# A minibinder on a DUF192 domain

The surface we are looking at belongs to a DUF192 domain-containing protein from Alcaligenaceae. It is built from strands, neighbouring loops and a short stretch of helix, and it mixes aromatic side chains with charged ones. Our 63-residue minibinder covers it with a strand, adjoining loops and its second helix. Every structure and binding effect here is computed, not measured.

Target: MPLKPVHGQSSSASLVKLETTEISIDNKTIKVELASTPEERATGLMHRKYLAADEGMLFSFETVSRPCFWMKNTLIPLSIAFIDEQGVIINISEMQPESLEAHCPELPVRYALEMNEKWFLYHNIAPGAVIEQLPSPPLQNPAGP

Starting binder: GLSFGEGKNAFVLTFDEDNMPEQIRQMIRQLAESADEDDEDAKEEIEFLQRVLAFFLRRRRRQ

This is the structural model for those sequences.
């Protein structure tokens, strides 16, 4: 009877399938994956080789904070917009693949939106623009047990 | 608090704004002290935290 290695932890293969939703910027509707837990946010768009032209990932946070991003293990260039509780874009950064550069909001935010390289510039979207139909952010203290 | 880990895409900084630079410096020190000398992930995390620190120090001076 061969011995199997036992890791001693339950299989927490955090293969969490991300929900998707639609948000609106300047009357343009885009489809986004939602990253709303620490595990989902930590993974982000890493290892992706492709992101559809008008699709992205929306990060939502339990509190208003200043999340800083890097591009380690991210294989495609991305643009990030930092968004406050009212849906207003605070600042936008262009991020290069595999870079350890820090990309941080200039003011506290509740969301961050990653799109393909230069997406905001190409669509003439600048700080001050308002994103509509944002999903409610995750609870700081979820109900349970 | 910050969470560190393999494959991390983002740090969430939930510090008191008044003490943020000091807290970041303390985290860098702790990583440097506890990491093995060939821990490449820790070195990259330290580099990233140094860049985060520089970002917030420049912003404070220019506001």
């Amino acid at each position: 009877m061969p011995l199997k290695p036992v890791h001693g932890q339950s299989s927490s293969a955090s293969l969490v399938k991300l929900e998707t939703t639609e948000i609106s910027i300047d009357n343009k509707t885009i489809k986004v994956e939602l990253a709303s837990t620490p595990e989902e946010r930590a993974t982000g768009l890493m290892h992706r080789k492709y992101l559809a032209a008008d699709e992205g990932m929306l990060f939502s946070f339990e509190t208003v904070s200043r999340p800083c991003f890097w591009m380690k293990n991210t294989l495609i260039p991305l643009s990030i917009a930092f968004i406050d509780e009212q849906g207003v874009i605070i600042n936008i950064s262009e991020m290069q693949p595999e870079s350890l550069e820090a990309h941080c909001p200039e003011l506290p935010v509740r969301y961050a939106l990653e799109m393909n390289e230069k997406w905001f510039l190409y669509h003439n979207i600048a700080p001050g623009a308002v994103i509509e139909q944002l999903p409610s952010p995750p609870l700081q203290n979820p109900a349970g047990p | 608090g910050l969470s560190f880990g393999e494959g991390k895409n983002a740090f969430v900084l939930t510090f008191d704004e008044d003490n943020m630079p000091e807290q970041i410096r303390q985290m860098i020190r702790q990583l440097a002290e506890s990491a093995d000398e060939d821990d490449e992930d820790a070195k990259e995390e330290i580099e990233f935290l140094q860049r985060v620190l520089a970002f917030f120090l420049r912003r404070r001076r220019r506001q």

Each trial makes substitutions in the binder and is compared with the best design so far.

## Trial 1: F48→L

We begin on the binder's second helix, where F48 rests against target C68, F69, W70 and A102. With leucine, computed binding drops sharply, and the model cannot place the binder reliably. Leucine is hydrophobic too, so the likely loss is the ring's size and flat face. We keep phenylalanine.

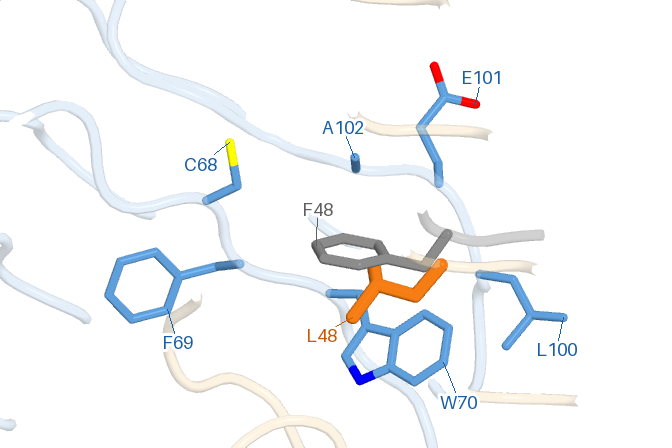
F48→L near target C68, F69, W70 and A102, with the old side chain gray, the new one orange and target residues blue. Only one of the repeated predictions is pictured each time, with dashes for its possible hydrogen bonds; only those that persist from model to model count as bonds in the text.

## Trial 2: F48→Y

Now the same ring, still against target C68, F69, W70 and A102, receives a hydroxyl. This design is predicted to bind far worse and is dropped. No dependable pose emerges, but a snug, largely nonpolar site may accommodate that polar tip poorly.

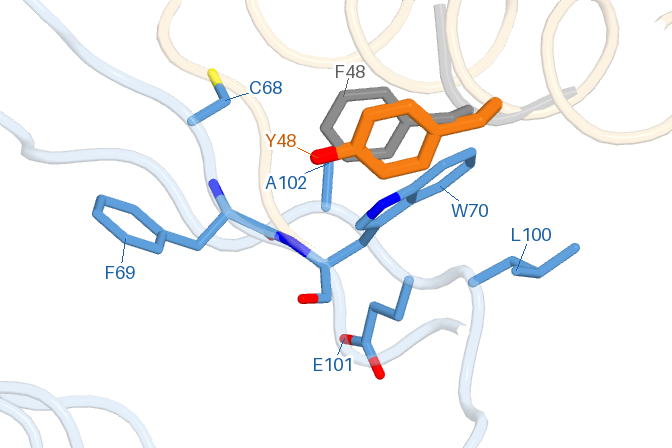
F48→Y among target C68, F69, W70 and A102.

## Trial 3: L13→Y

Binder L13 sits in the strand, pairing backbone to backbone with target R66. Tyrosine leaves computed binding about level, so leucine stays. The new residue only grazes target S65 and R66, and binder R51 slips off target L100, at no evident cost.

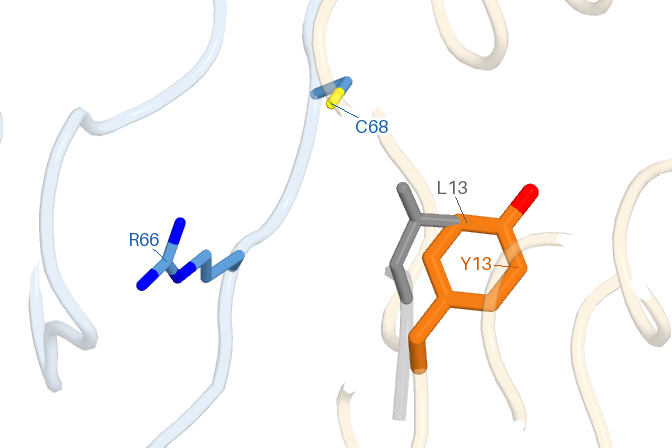
L13→Y beside target R66 and C68.

## Trial 4: F11→K

Binder F11, in the loop before the strand, makes backbone hydrogen bonds with target C68. With lysine here, the modelled interface improves, and we carry it forward.

K11 lies against target A42, M46, F59 and F69, hydrogen-bonds to T74 and the W70 backbone, and forms a salt bridge with E114. It also takes over backbone pairing with target A42 and W70 from binder N9. The strand has slid by two residues: binder L13 now pairs with target C68, and binder F15 with target R66. Lysine probably suits this spot because its long carbon chain follows a greasy wall while its charged tip reaches polar partners.

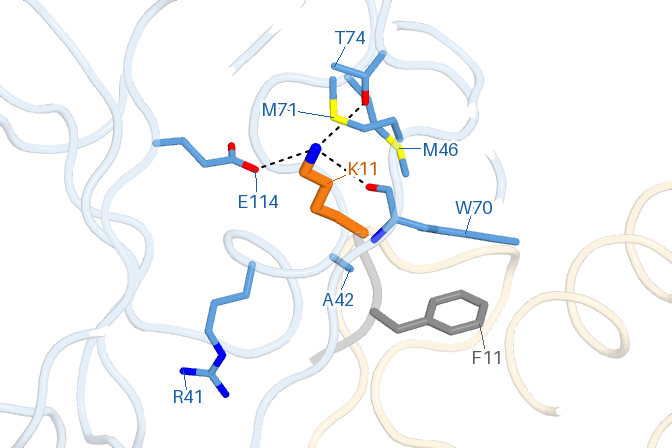
F11→K near target A42, M46, W70, T74 and E114, with the old binder laid onto the new pose.

## Trial 5: F15→W/E17→Y/E45→K

Binder F15 pairs with target R66 and leans on C68. Binder E17 forms a salt bridge with target R66 and touches P108, while binder E45 just brushes target W70. The combination underperforms badly in silico and is discarded. Without a trustworthy pose, we cannot separate added bulk from altered charge as the cause.

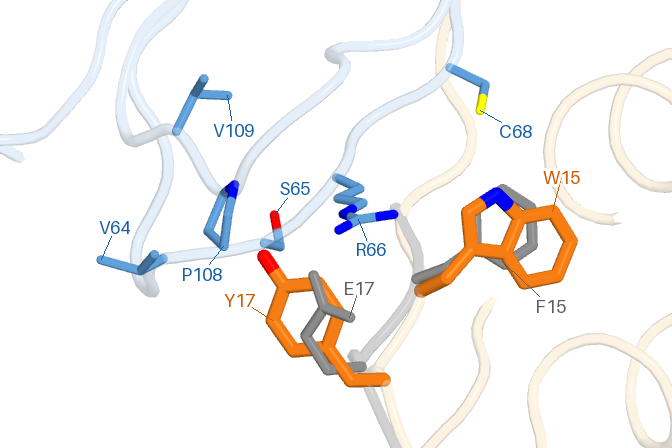
F15→W and E17→Y near target S65, R66, C68 and P108.

## Trial 6: E45→L

Here we change only binder E45, the helix residue at the fringe of target W70. Computed binding goes up, and leucine joins the best design so far. L45 settles against the tryptophan, although binder N9 stops packing on target K72. A hydrocarbon side chain is plausibly a better neighbour for that ring than a carboxylate.

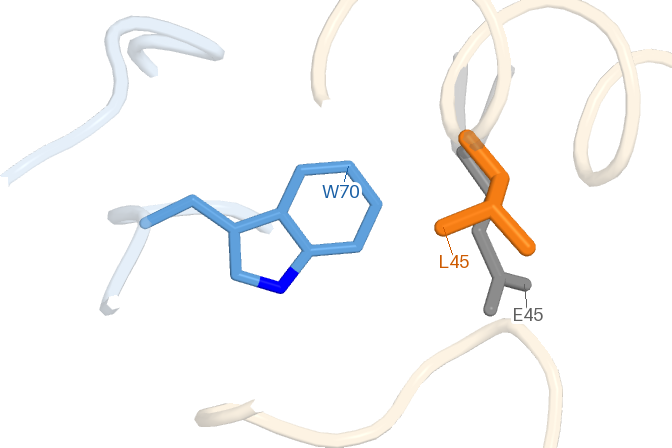
E45→L beside target W70.

## Trial 7: L13→V/M20→P/E44→D

Binder L13 pairs with target C68, and binder M20, in a loop, scarcely reaches target R66. On the helix, binder E44 touches target W70 and L100 and forms a salt bridge with K72. The new design outperforms its parent in silico, so all three substitutions stay.

V13 preserves the pairing, P20 makes no lasting contact, and D44 keeps its partners while also packing against target K72. Valine favors strands and proline stiffens loops, but we cannot assign the gain to any one change.

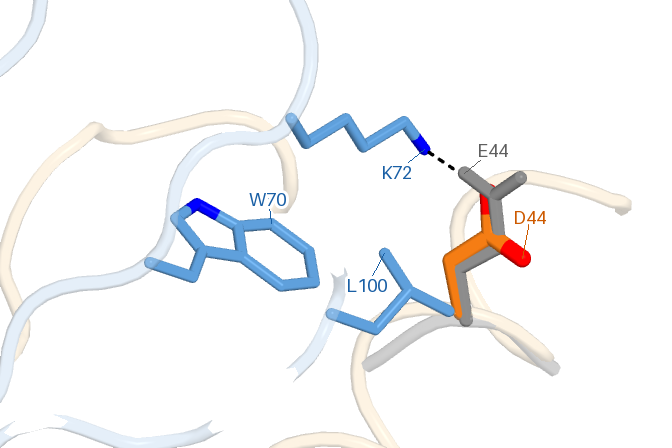
E44→D with target W70, K72 and L100.

## Trial 8: E40→D

Binder E40, on the second helix, is only just in touch with target K72. Shortening it makes no real difference to predicted binding, and we keep glutamate. D40 loses that faint contact, which apparently contributes little.

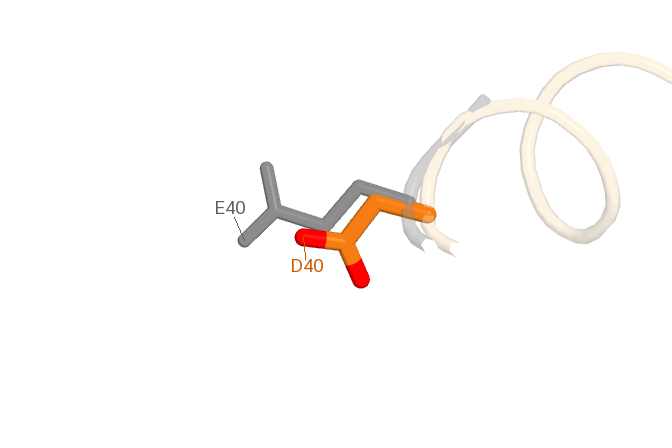
E40→D, with no target residue close enough to draw.

## Trial 9: F15→Y/E17→Q/F56→K

Binder F15 pairs with target R66 and touches C68, binder E17 rests on target P108, and binder F56 covers target R66, C68 and C104. The modelled interface deteriorates severely, so we take none of these.

Y15 now only skims the target strand, Q17 and K56 hold no steady contact, and binder V52 leaves target C104. Weaker pairing and the loss of hydrophobic cover are both plausible causes, and this trial cannot distinguish them.

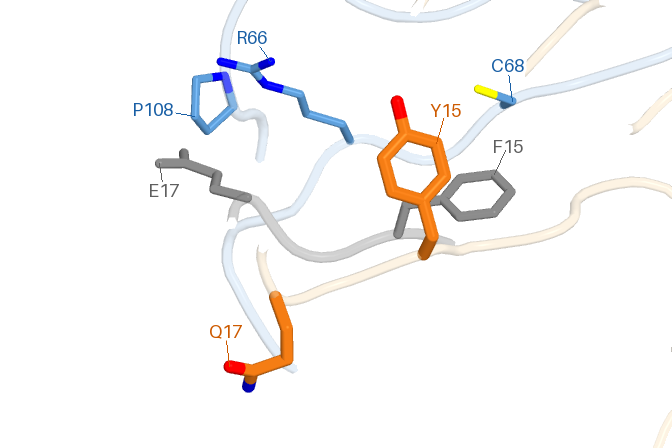
F15→Y and E17→Q near target R66, C68 and P108.

## Trial 10: V13→Y

We return to binder position 13, where valine pairs with the backbone of target C68. Tyrosine is predicted to bind about as well, and valine remains. Y13 keeps the pairing and reaches target W70, while small contacts come and go elsewhere. This position seems fairly indifferent to its side chain.

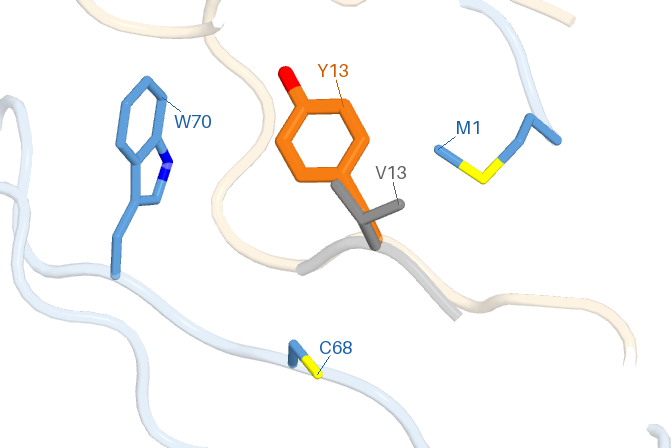
V13→Y near target C68 and W70.

## Trial 11: F48→Y

Binder F48 still sits against target C68, F69, W70 and A102, and we try tyrosine in this newer background. Computed binding goes down, so phenylalanine stays.

This time we can see a pose. Y48 retains the packing, adds target E101 and hydrogen-bonds to the backbones of C68 and F69, while binder R59 loses its salt bridge to target E106. The new bonds may not repay the cost of taking a hydroxyl out of water.

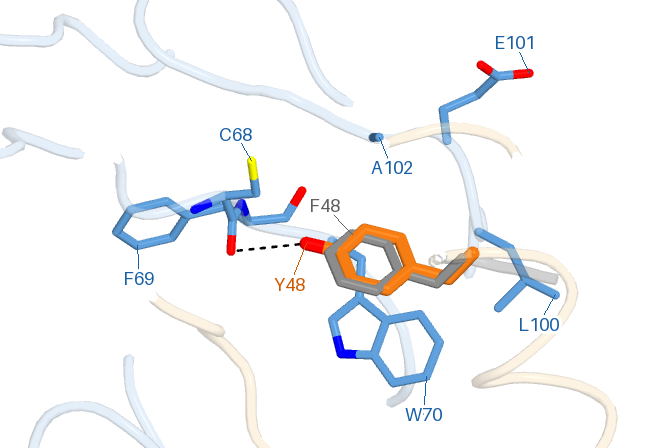
F48→Y with target C68, F69, W70, E101 and A102.

## Trial 12: F55→L

Further along the helix, binder F55 lies across target C104, P105 and E106. The modelled interface is about as good with leucine, which we do not adopt. L55 barely reaches target A102 and C104, and binder R59 again loses its salt bridge. This ring appears much more dispensable than F48.

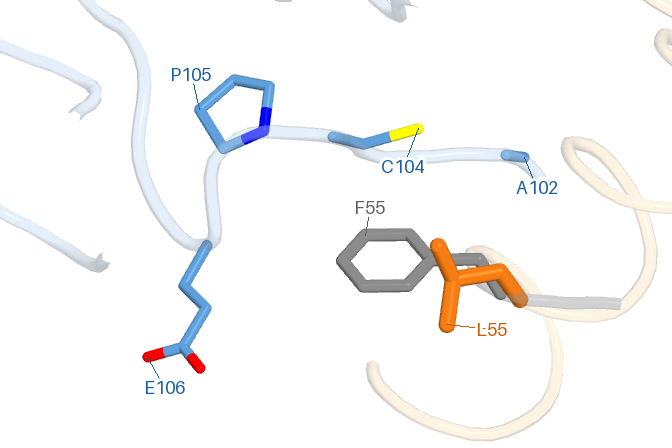
F55→L near target A102, C104, P105 and E106.

## Trial 13: R59→L

Binder R59 forms a salt bridge and a hydrogen bond to the backbone of target E106, but also sits near positively charged target R66. The leucine variant is predicted to bind better and becomes the best design so far.

L59 packs against target E106, and binder E17 gains a backbone hydrogen bond to target R66. Relief of the repulsion between arginines probably outweighs the lost polar bonds.

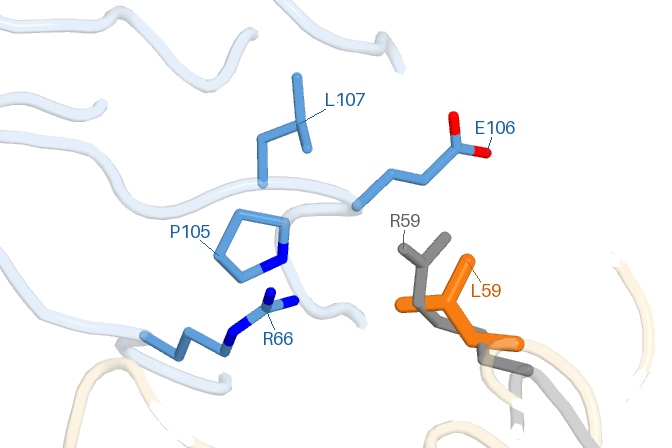
R59→L near target R66 and E106.

## Trial 14: E17→P/A42→K/E47→V

Binder E17 touches target P108 and has that backbone bond to R66. Binder A42 has no stable target contact, and binder E47 rests on target L100. Computed binding holds steady, and we leave all three as they were.

P17 keeps its contacts and adds target S65, K42 finds no partner, and V47 still meets target L100. Binder T14 leaves target P67, but overall little moves.

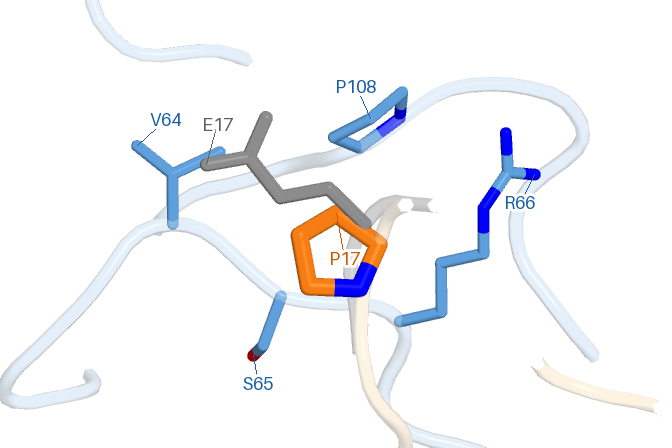
E17→P with target S65, R66 and P108.

## Trial 15: E17→P

Now binder E17, with its contacts to target R66 and P108, changes alone. The result is a tie in silico, so glutamate stays. Proline again preserves both contacts and adds target S65, suggesting that the acid is not needed in this pose.

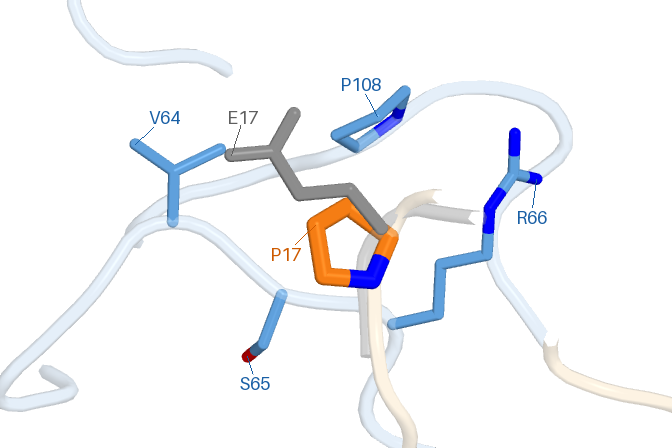
E17→P alone, near target S65, R66 and P108.

## Trial 16: A10→I

Binder A10, in the loop, touches target A42 and makes a backbone hydrogen bond to W70. With isoleucine the modelled interface deteriorates, and we retain alanine.

I10 keeps the same contacts, but binder N9, E17 and L59 lose their links to target K72, R66 and E106, respectively. The branched side chain may nudge the whole binder, though its own contacts do not explain the result.

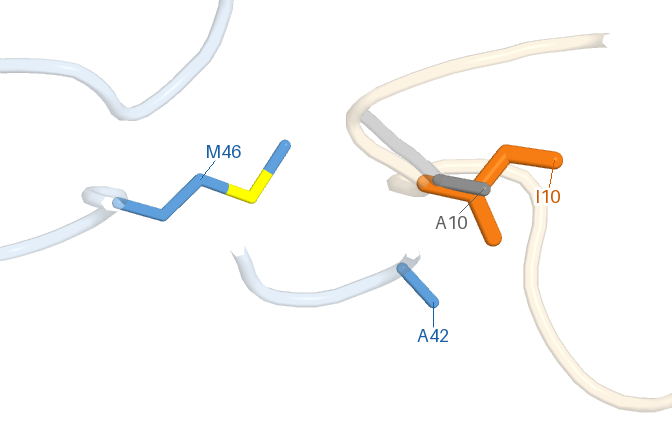
A10→I beside target A42 and M46.

## Trial 17: E33→A

Binder E33, on the first helix, has no regular contact with the target. Predicted binding is essentially unchanged, and the substitution is not kept. Alanine also stays clear of the target, which likely explains the indifference.

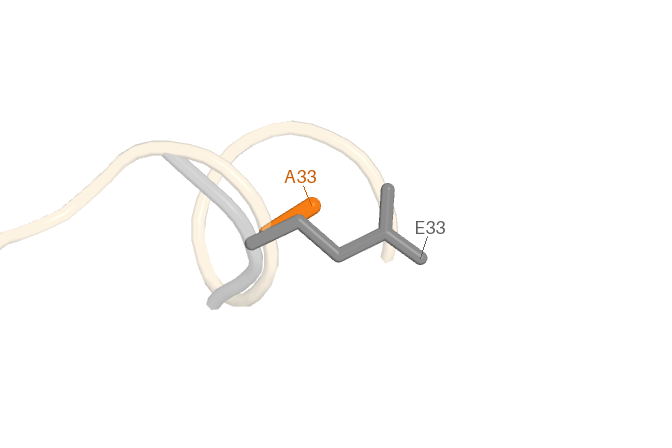
E33→A, with no target residue near enough to show.

## Trial 18: A54→G

Binder A54 belongs to the second helix but does not engage the target. Glycine neither raises nor lowers computed binding appreciably, so alanine remains. G54 makes no steady contact either, and any cost to the helix goes unseen in this comparison.

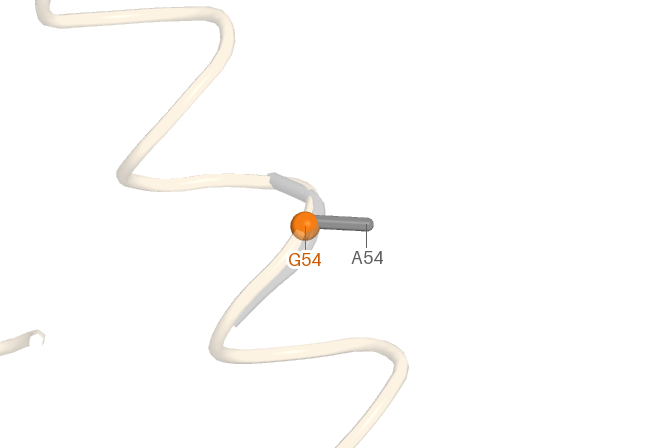
A54→G, with no target residue within drawing range.

## What this target wants

The best design overall comes from trial 13 and carries F11→K/L13→V/M20→P/E44→D/E45→L/R59→L. It is predicted to bind far better than the start, with a confidently modelled interface.

Final binder: GLSFGEGKNAKVVTFDEDNPPEQIRQMIRQLAESADEDDEDAKDLIEFLQRVLAFFLRLRRRQ

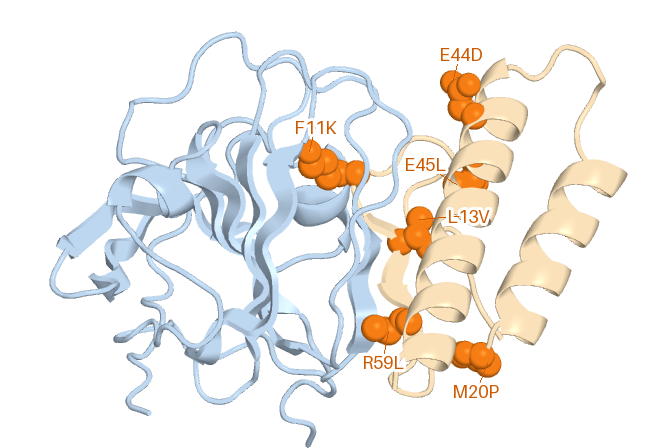
The final complex, with the target pale blue, the binder pale orange and side chains that differ from the start as orange spheres.

The predictions favor a binder that pairs its backbone with target R66, C68 and W70, through binder positions 15, 13 and 11. They favor lysine at 11, reaching past hydrophobic residues to target T74 and E114, with a small alanine before it.

On the helix, they favor phenylalanine at binder position 48 and leucine at 45, both against target W70. Binder D41 and D44 supply acids for target K72, and binder R51 meets target E101, although these salt bridges are not tested in isolation. At binder position 59, near target R66, leucine is preferred to arginine.

The substitutions to avoid, by these predictions, are leucine or tyrosine at binder position 48 and isoleucine at 10. Binder F15 and F56 are prudent to keep, though the evidence comes only from combined changes. Binder positions 13, 17, 33, 40, 54 and 55 tolerate the single substitutions tried, with little change in computed binding.